Fitting a minibinder to a GntR family regulator

The surface this binder covers combines two short stretches of helix with a neighboring hairpin, offering small hydrophobic patches, exposed backbone and several arginines. It belongs to a GntR family transcriptional regulator from Spirochaetales, and the binder is a helical protein of 89 residues.

Target sequence: MKFNDDRPIFEQIAQLLEDRILSGAFTESGRLPSARELASSLEVNPNTAARALQYLADMKLAYAERGSGYFVAPGAAEHIRNLRRERFFSEELPRVFGMMRSLEIQFDELLPRWESFIHMRSEP

Starting binder: SEYAELLLGQLGLDKSDPDYQTILNNLQAASAAIAAEGGLSEDELDDVKNDVFDEIEEAVFDEKMPVEALTFELLNQYFQRALEARRAQ

Predicted structure:
């Protein structure tokens, strides 16, 4: 897995786990990989992998079961979508608006570009 | 410490578990004991801690050891063996 410098590695691992919850690779109430399994597959420090799992638990996307580790929380996929919508509107969109202002891009230029985007086929 | 708390979380223990504080204390004491032996670099200590982390997860998840078996004596043995294995190389 390739990590970038913008965010802590444990947050990037947490995002990977969230993506797998969203895709259904990790089902609701299913067991999440252990820190040891993540550390091996991602070639990271086990402590960093454990921090990512704890982060999901702190966000109520995972829950702990004695002797069994972490499991996907009920409603986790919907909760992830809500958290990502909030981040989009609070962080990503203002950055885009700032760029639009500096480039003198008007809001009404966006609609045809949005329509073109949503009609694209074979998006990965 | 953060290490001990993260490991207990991995074992499925939270602060409401009746054994949480006992196992946390045992792990912190064993970790402190190995750190106090002297002659360990920060890197050696980190390596030993990572080895013990792996061994405990294997014992609990693969070998099905009950978490209440994580006594100070057992944890101290894990730390001592991991240090000895690292220094034998």
């Amino acid at each position: 897995m390739k990590f970038n410098d913008d965010r802590p590695i444990f947050e990037q691992i947490a995002q990977l786990l969230e993506d797998r919850i969203l895709s259904g690779a990790f089902t609701e109430s299913g067991r999440l990989p252990s820190a040891r399994e993540l550390a091996s597959s991602l070639e990271v420090n086990p402590n960093t992998a454990a921090r990512a799992l704890q982060y999901l638990a702190d966000m109520k996307l995972a829950y702990a079961e004695r002797g069994s580790g972490y499991f996907v929380a009920p409603g986790a996929a919907e909760h992830i979508r809500n958290l990502r919508r909030e981040r989009f509107f609070s962080e990503e969109l203002p950055r885009v608006f700032g760029m639009m202002r500096s480039l003198e891009i008007q809001f009404d230029e966006l609609l045809p570009r949005w329509e073109s985007f949503i009609h694209m086929r074979s998006e990965p | 410490s953060e290490y001990a708390e993260l490991l207990l979380g991995q074992l499925g223990l939270d602060k409401s578990d009746p054994d949480y504080q006992t196992i946390l204390n045992n792990l912190q004491a064993a970790s402190a004991a190995i750190a106090a032996e002297g002659g360990l670099s920060e890197d050696e200590l980190d390596d030993v801690k990572n080895d013990v982390f792996d061994e405990i997860e294997e014992a609990v998840f693969d070998e099905k050891m009950p978490v209440e078996a994580l006594t100070f004596e057992l944890l101290n043995q894990y730390f001592q063996r991991a240090l000895e294995a690292r220094r034998a190389q």

Every structure and binding outcome here is a computer prediction, with nothing measured at the bench. Each variant makes two swaps in the binder and is compared with the baseline, the best design so far. Swaps carry forward only when a variant becomes the baseline.

Problem: Binder F53 packs on target A35 and A50, and binder E68 forms a salt bridge with target R66. What is the verdict on F53Y with E68D?

Solution: Detrimental, by prediction. D68 keeps the bridge, but Y53 has no steady contact, and binder E57 loses hydrogen bonds. The added hydroxyl may suit the alanine patch poorly.

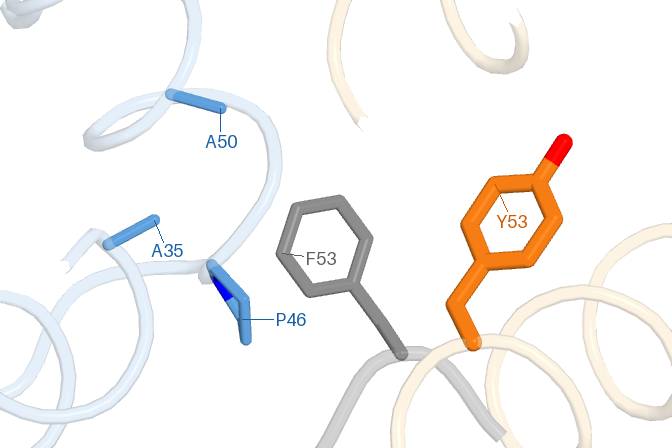
F53Y near target A35, P46 and A50, with the old side chain gray, the new one orange and target residues blue. Dashes in these pictures mark polar contacts in a single prediction; a bond that most other predictions lack is treated as absent in the text.

Problem: Binder G12 makes a backbone hydrogen bond with target R66. Binder E57 hydrogen bonds to target S34 and the R36 backbone, and pairs with R36's charge. After G12W and E57V, how well does it bind?

Solution: Probably far less well. No reliable bound arrangement emerges. Tryptophan may crowd the loop, and valine cannot make glutamate's side-chain bonds.

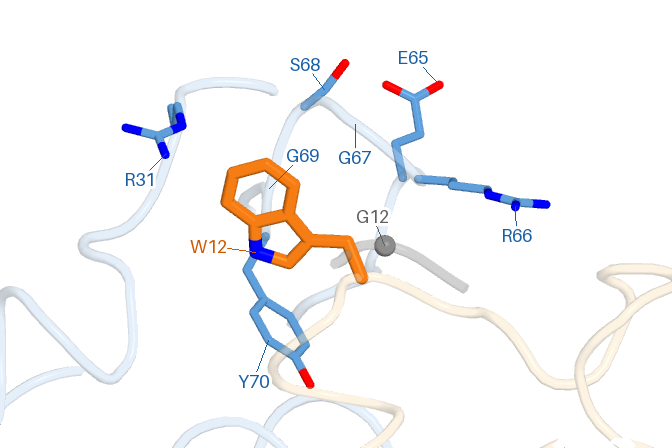
G12W beside target R66, G67 and S68.

Problem: Binder L6 rests on target A50, R51 and Q54. Binder Q10 touches target A35, A50 and Y70, bonding to the A35 backbone. How do L6I and Q10M affect affinity?

Solution: Predicted affinity falls sharply. I6 loses target Q54, and M10 only grazes the surface. Isoleucine branches close to the backbone and may fit less well than leucine, though either swap could be responsible.

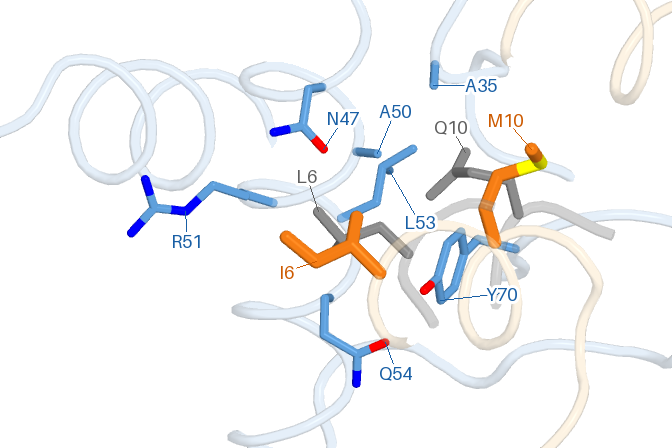
L6I and Q10M near target A35, A50, R51, Q54 and Y70.

Problem: Binder L11 bonds backbone to backbone with target G67, while binder E58 brushes target R36. Is L11F with E58V a gain, a loss or neutral?

Solution: Neutral in the prediction, so the baseline stays. F11 keeps the bond, which needs no particular side chain. Binder Y3 gains packing while G12 loses its backbone bond, and these shifts may offset each other.

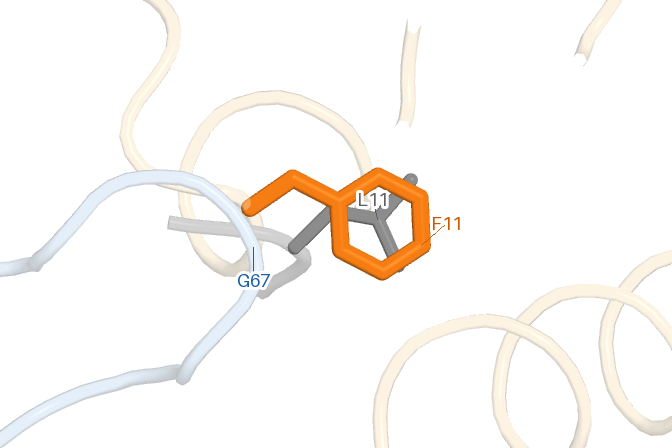
L11F next to target G67.

Problem: Binder D54 lies against target R36, and binder F61 covers target S34 and G67 through G69. What is the verdict on D54F with F61L?

Solution: Predicted to be beneficial, and both swaps enter the baseline. F54 reaches target A39 and P46 as well as R36, while L61 touches only target S68. The ring plausibly covers more nonpolar surface, but the credit belongs to the pair.

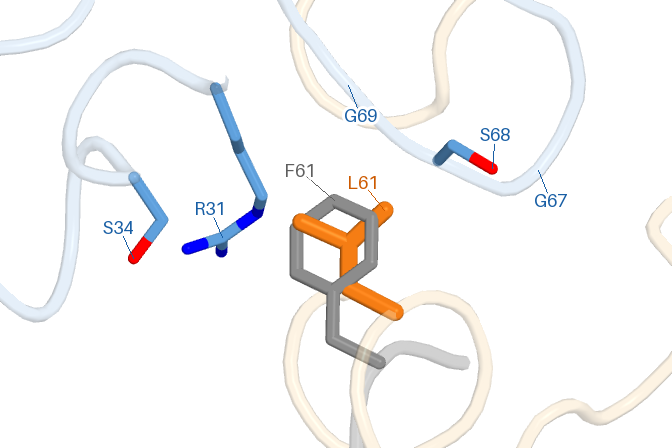
F61L near target S34, G67, S68 and G69.

Problem: Binder G9 skims target Q54, A64 and Y70. Binder E57 now bonds to the backbone of target A35 and R36. How well does the design bind after G9Y and E57D?

Solution: Much less well, most likely. Y9 packs on target Q54 and bonds with Y70, but neighboring binder residues lose packing. D57 trades the target A35 bond for one to S34. Added bulk and shorter reach may both unsettle the fit.

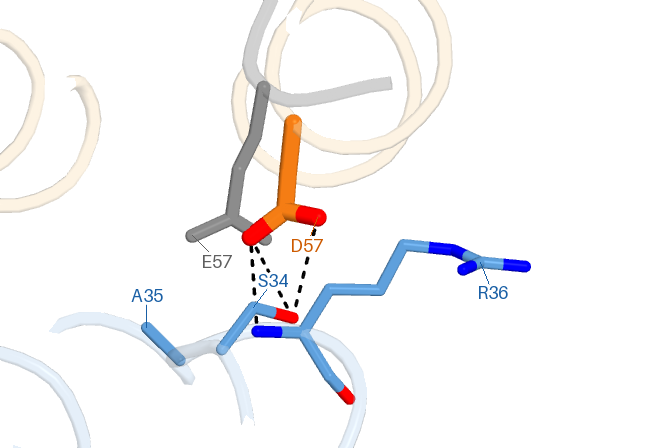
E57D beside target S34, A35 and R36.

Problem: Binder E58 now forms a salt bridge with target R36, and binder K64 lightly touches target G67 and S68. What do E58W and K64W do to affinity?

Solution: Computed affinity drops steeply. W58 still packs on target R36 without the bridge, and W64 finds no lasting contact. These small changes do not explain so large a fall.

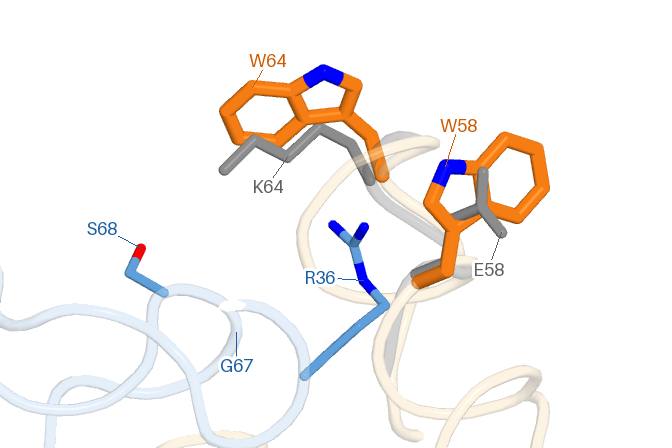
E58W and K64W with target R36, G67 and S68.

Problem: Binder N50 packs on target P46, and binder E57 holds the backbone of target A35 and R36. Gain, loss or neutral for N50D with E57Y?

Solution: A large predicted loss. D50 slips off the proline, and Y57 bonds to target S34 in place of the backbone. A rigid ring probably cannot reproduce the carboxylate's grip.

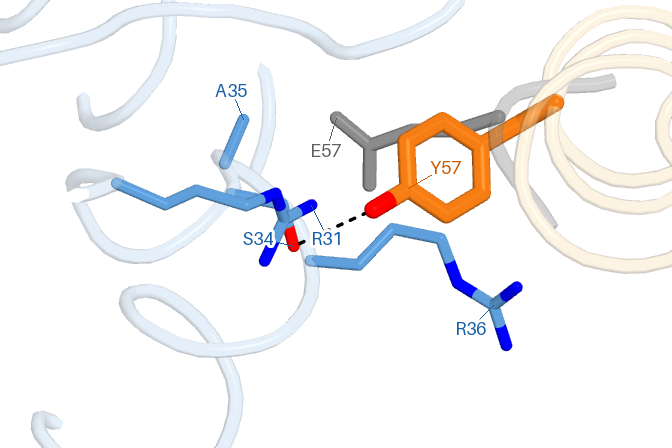
E57Y near target S34, A35 and R36.

Problem: Binder G9 sits just off target Q54 and Y70, with binder E57 bonded to target A35 and R36. What is the verdict on G9S with E57A?

Solution: Strongly detrimental, as modelled. S9 adds hydrogen bonds to target Q54 and Y70, but A57 hardly reaches target R36. The new bonds apparently cannot replace those of the glutamate.

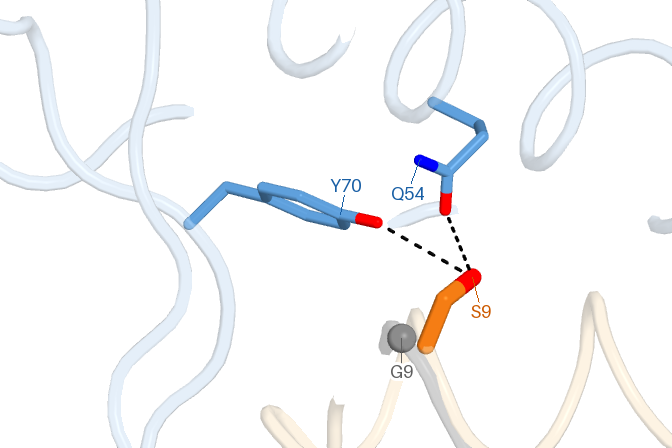
G9S with target Q54 and Y70.

Problem: Binder L6 now contacts target N47, A50, R51 and Q54, and binder E68 pairs with target R66. After L6V and E68Y, how well does it bind?

Solution: Probably much more weakly, and no convincing complex appears. Valine may be too short for leucine's site, while tyrosine removes a negative charge facing arginine.

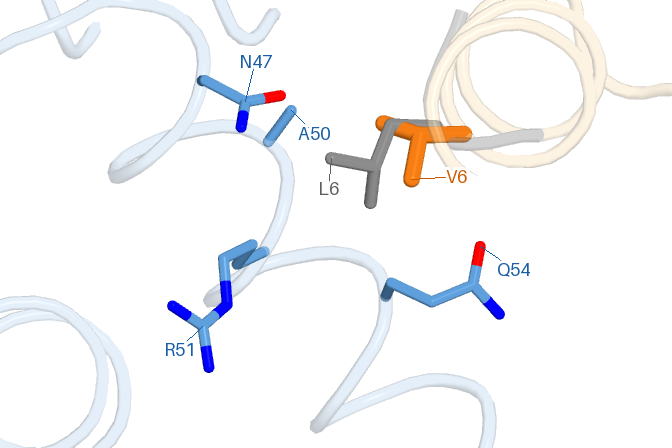
L6V near target N47, A50, R51 and Q54.

Problem: Binder G12 bonds to the target R66 backbone, and binder F54 spans target R36, A39 and P46. How does affinity respond to G12Y and F54Q?

Solution: It is predicted to plunge, leaving the binder's placement uncertain. As with tryptophan, a ring at position 12 may obstruct the hairpin, although F54Q is not separated from it.

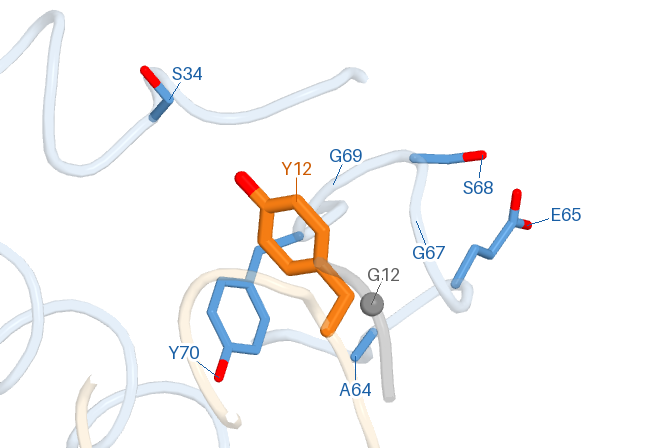
G12Y beside target E65, G67 and S68.

Problem: Binder Y3 grazes target N47, and binder L11 has its backbone bond to target G67. Would you label Y3M with L11Y a gain, a loss or neutral?

Solution: A heavy loss in the prediction. M3 packs on target N47 and Y11 keeps the bond, but binder E2, L6 and Q10 each shed a contact. The first helix may shift, though why this differs so much from the L11F variant is unclear.

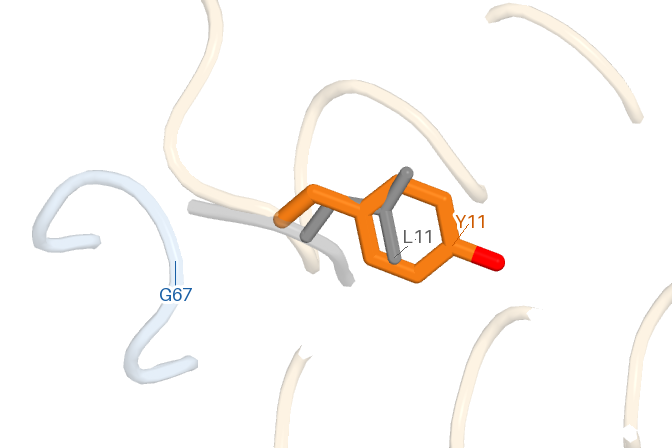
L11Y next to target G67.

Problem: Binder L6 nestles among target N47, A50, R51 and Q54, and binder L61 touches target S68. What is the verdict on L6F with L61G?

Solution: Predicted to be highly detrimental, with no dependable pose. Phenylalanine may overfill the site, and glycine removes packing and tends to weaken helices.

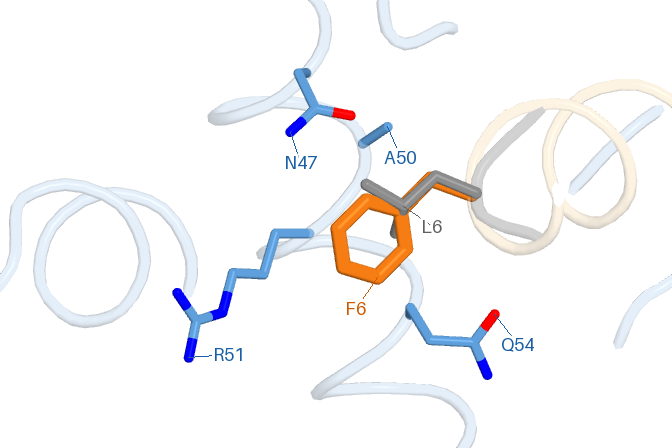
L6F near target N47, A50, R51 and Q54.

Problem: Binder S41 has no regular target contact, while binder F54 covers target R36, A39 and P46. How well does it bind after S41D and F54D?

Solution: Probably about as well, and the baseline stands. D41 stays clear, and D54 touches only target R36. This suggests the ring is dispensable, and that F61L may have contributed to the earlier gain.

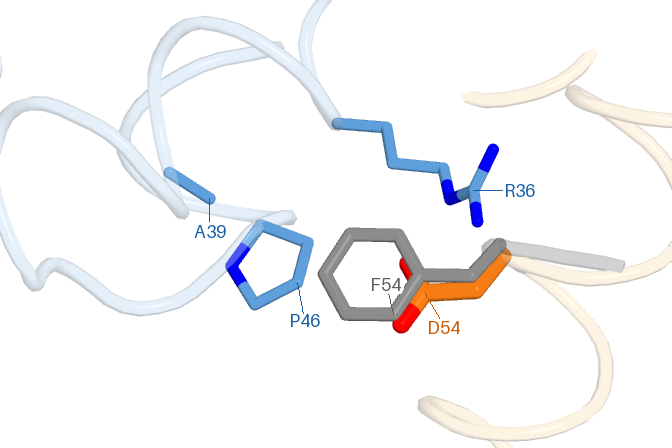
F54D with target R36, A39 and P46.

Problem: Binder E2 forms a salt bridge with target R51, and binder K64 brushes target G67 and S68. What is the effect of E2Q and K64L on affinity?

Solution: Predicted affinity decreases. Q2 scarcely meets the arginine, and L64 makes no steady contact. The lost charge pair is the likeliest cause.

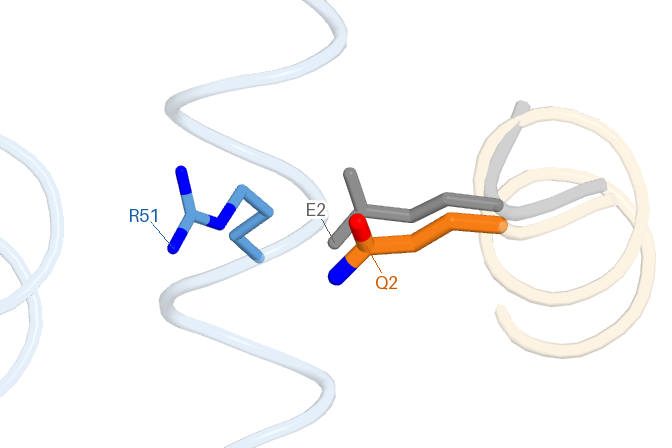
E2Q beside target R51.

Problem: Binder Q10 bonds to the target A35 backbone and packs on target A35, A50 and Y70. Binder N50 touches target P46. Gain, loss or neutral for Q10A with N50D?

Solution: A predicted gain, and both swaps join the baseline. A10 makes only light contact, D50 stays on the proline, and binder F53 regains target A50. A small residue may let the helices settle closer. This also points to E57Y as the trouble in the earlier N50D variant.

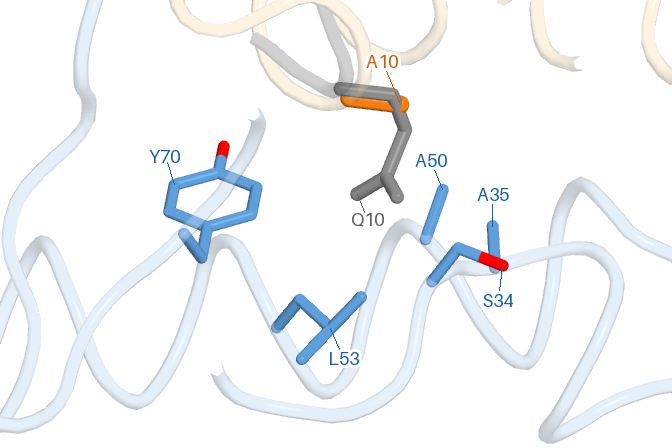
Q10A near target A35, A50 and Y70.

Problem: Binder Y3 lightly touches target N47, and binder E58 packs on target R36. What is the verdict on Y3F with E58K?

Solution: Neutral, by prediction, so neither is kept. Both contacts persist despite the charge reversal, suggesting that the charge at position 58 matters little here.

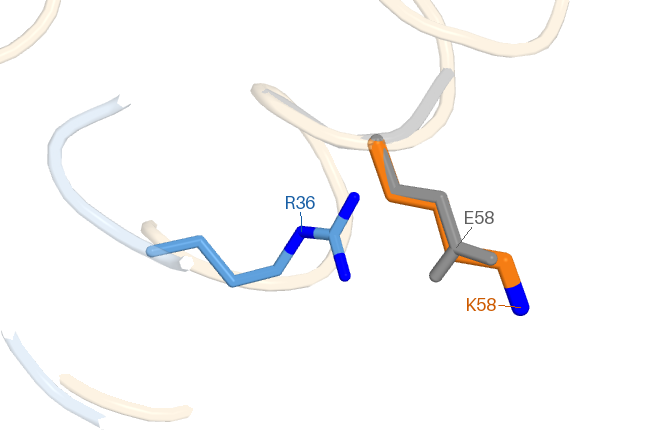
E58K beside target R36.

The best design carries Q10A, N50D, D54F and F61L. It is predicted to bind far better than the start, with a confidently modelled interface.

Final binder: SEYAELLLGALGLDKSDPDYQTILNNLQAASAAIAAEGGLSEDELDDVKDDVFFEIEEAVLDEKMPVEALTFELLNQYFQRALEARRAQ

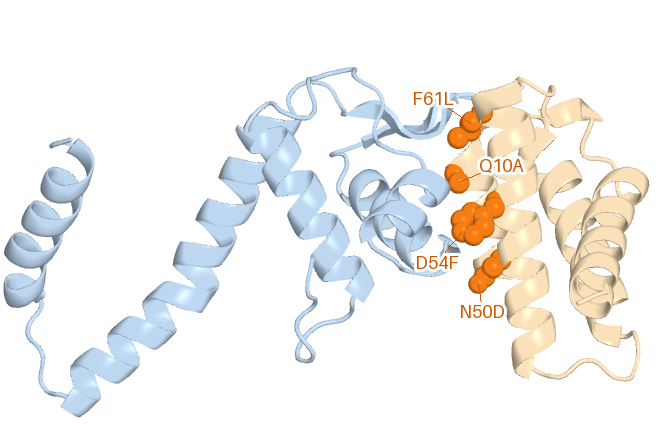
The final complex, with the target pale blue, the binder pale orange and side chains that differ from the start as orange spheres.

So what does this target want? The predictions favor acidic partners for its arginines: binder E2 for target R51, binder D62 for target R36, and binder D17, D19 and E68 around target R66. They also favor binder L6 against the target helix, F53 on the alanine and proline patch, G12 beside the hairpin, and E57 reaching the target backbone. Every variant replacing L6, G12 or E57 fares far worse, though always with a second swap alongside.

Alanine at binder position 10 with aspartate at 50 is favored, as is leucine at 61 with phenylalanine at 54, although aspartate also serves at 54. Positions 3, 11 and 58 accept some changes. The predictions argue against bulk at 12, reshaping the leucine at 6, adding a hydroxyl at 53, and giving up the glutamate at 57 for new contacts elsewhere.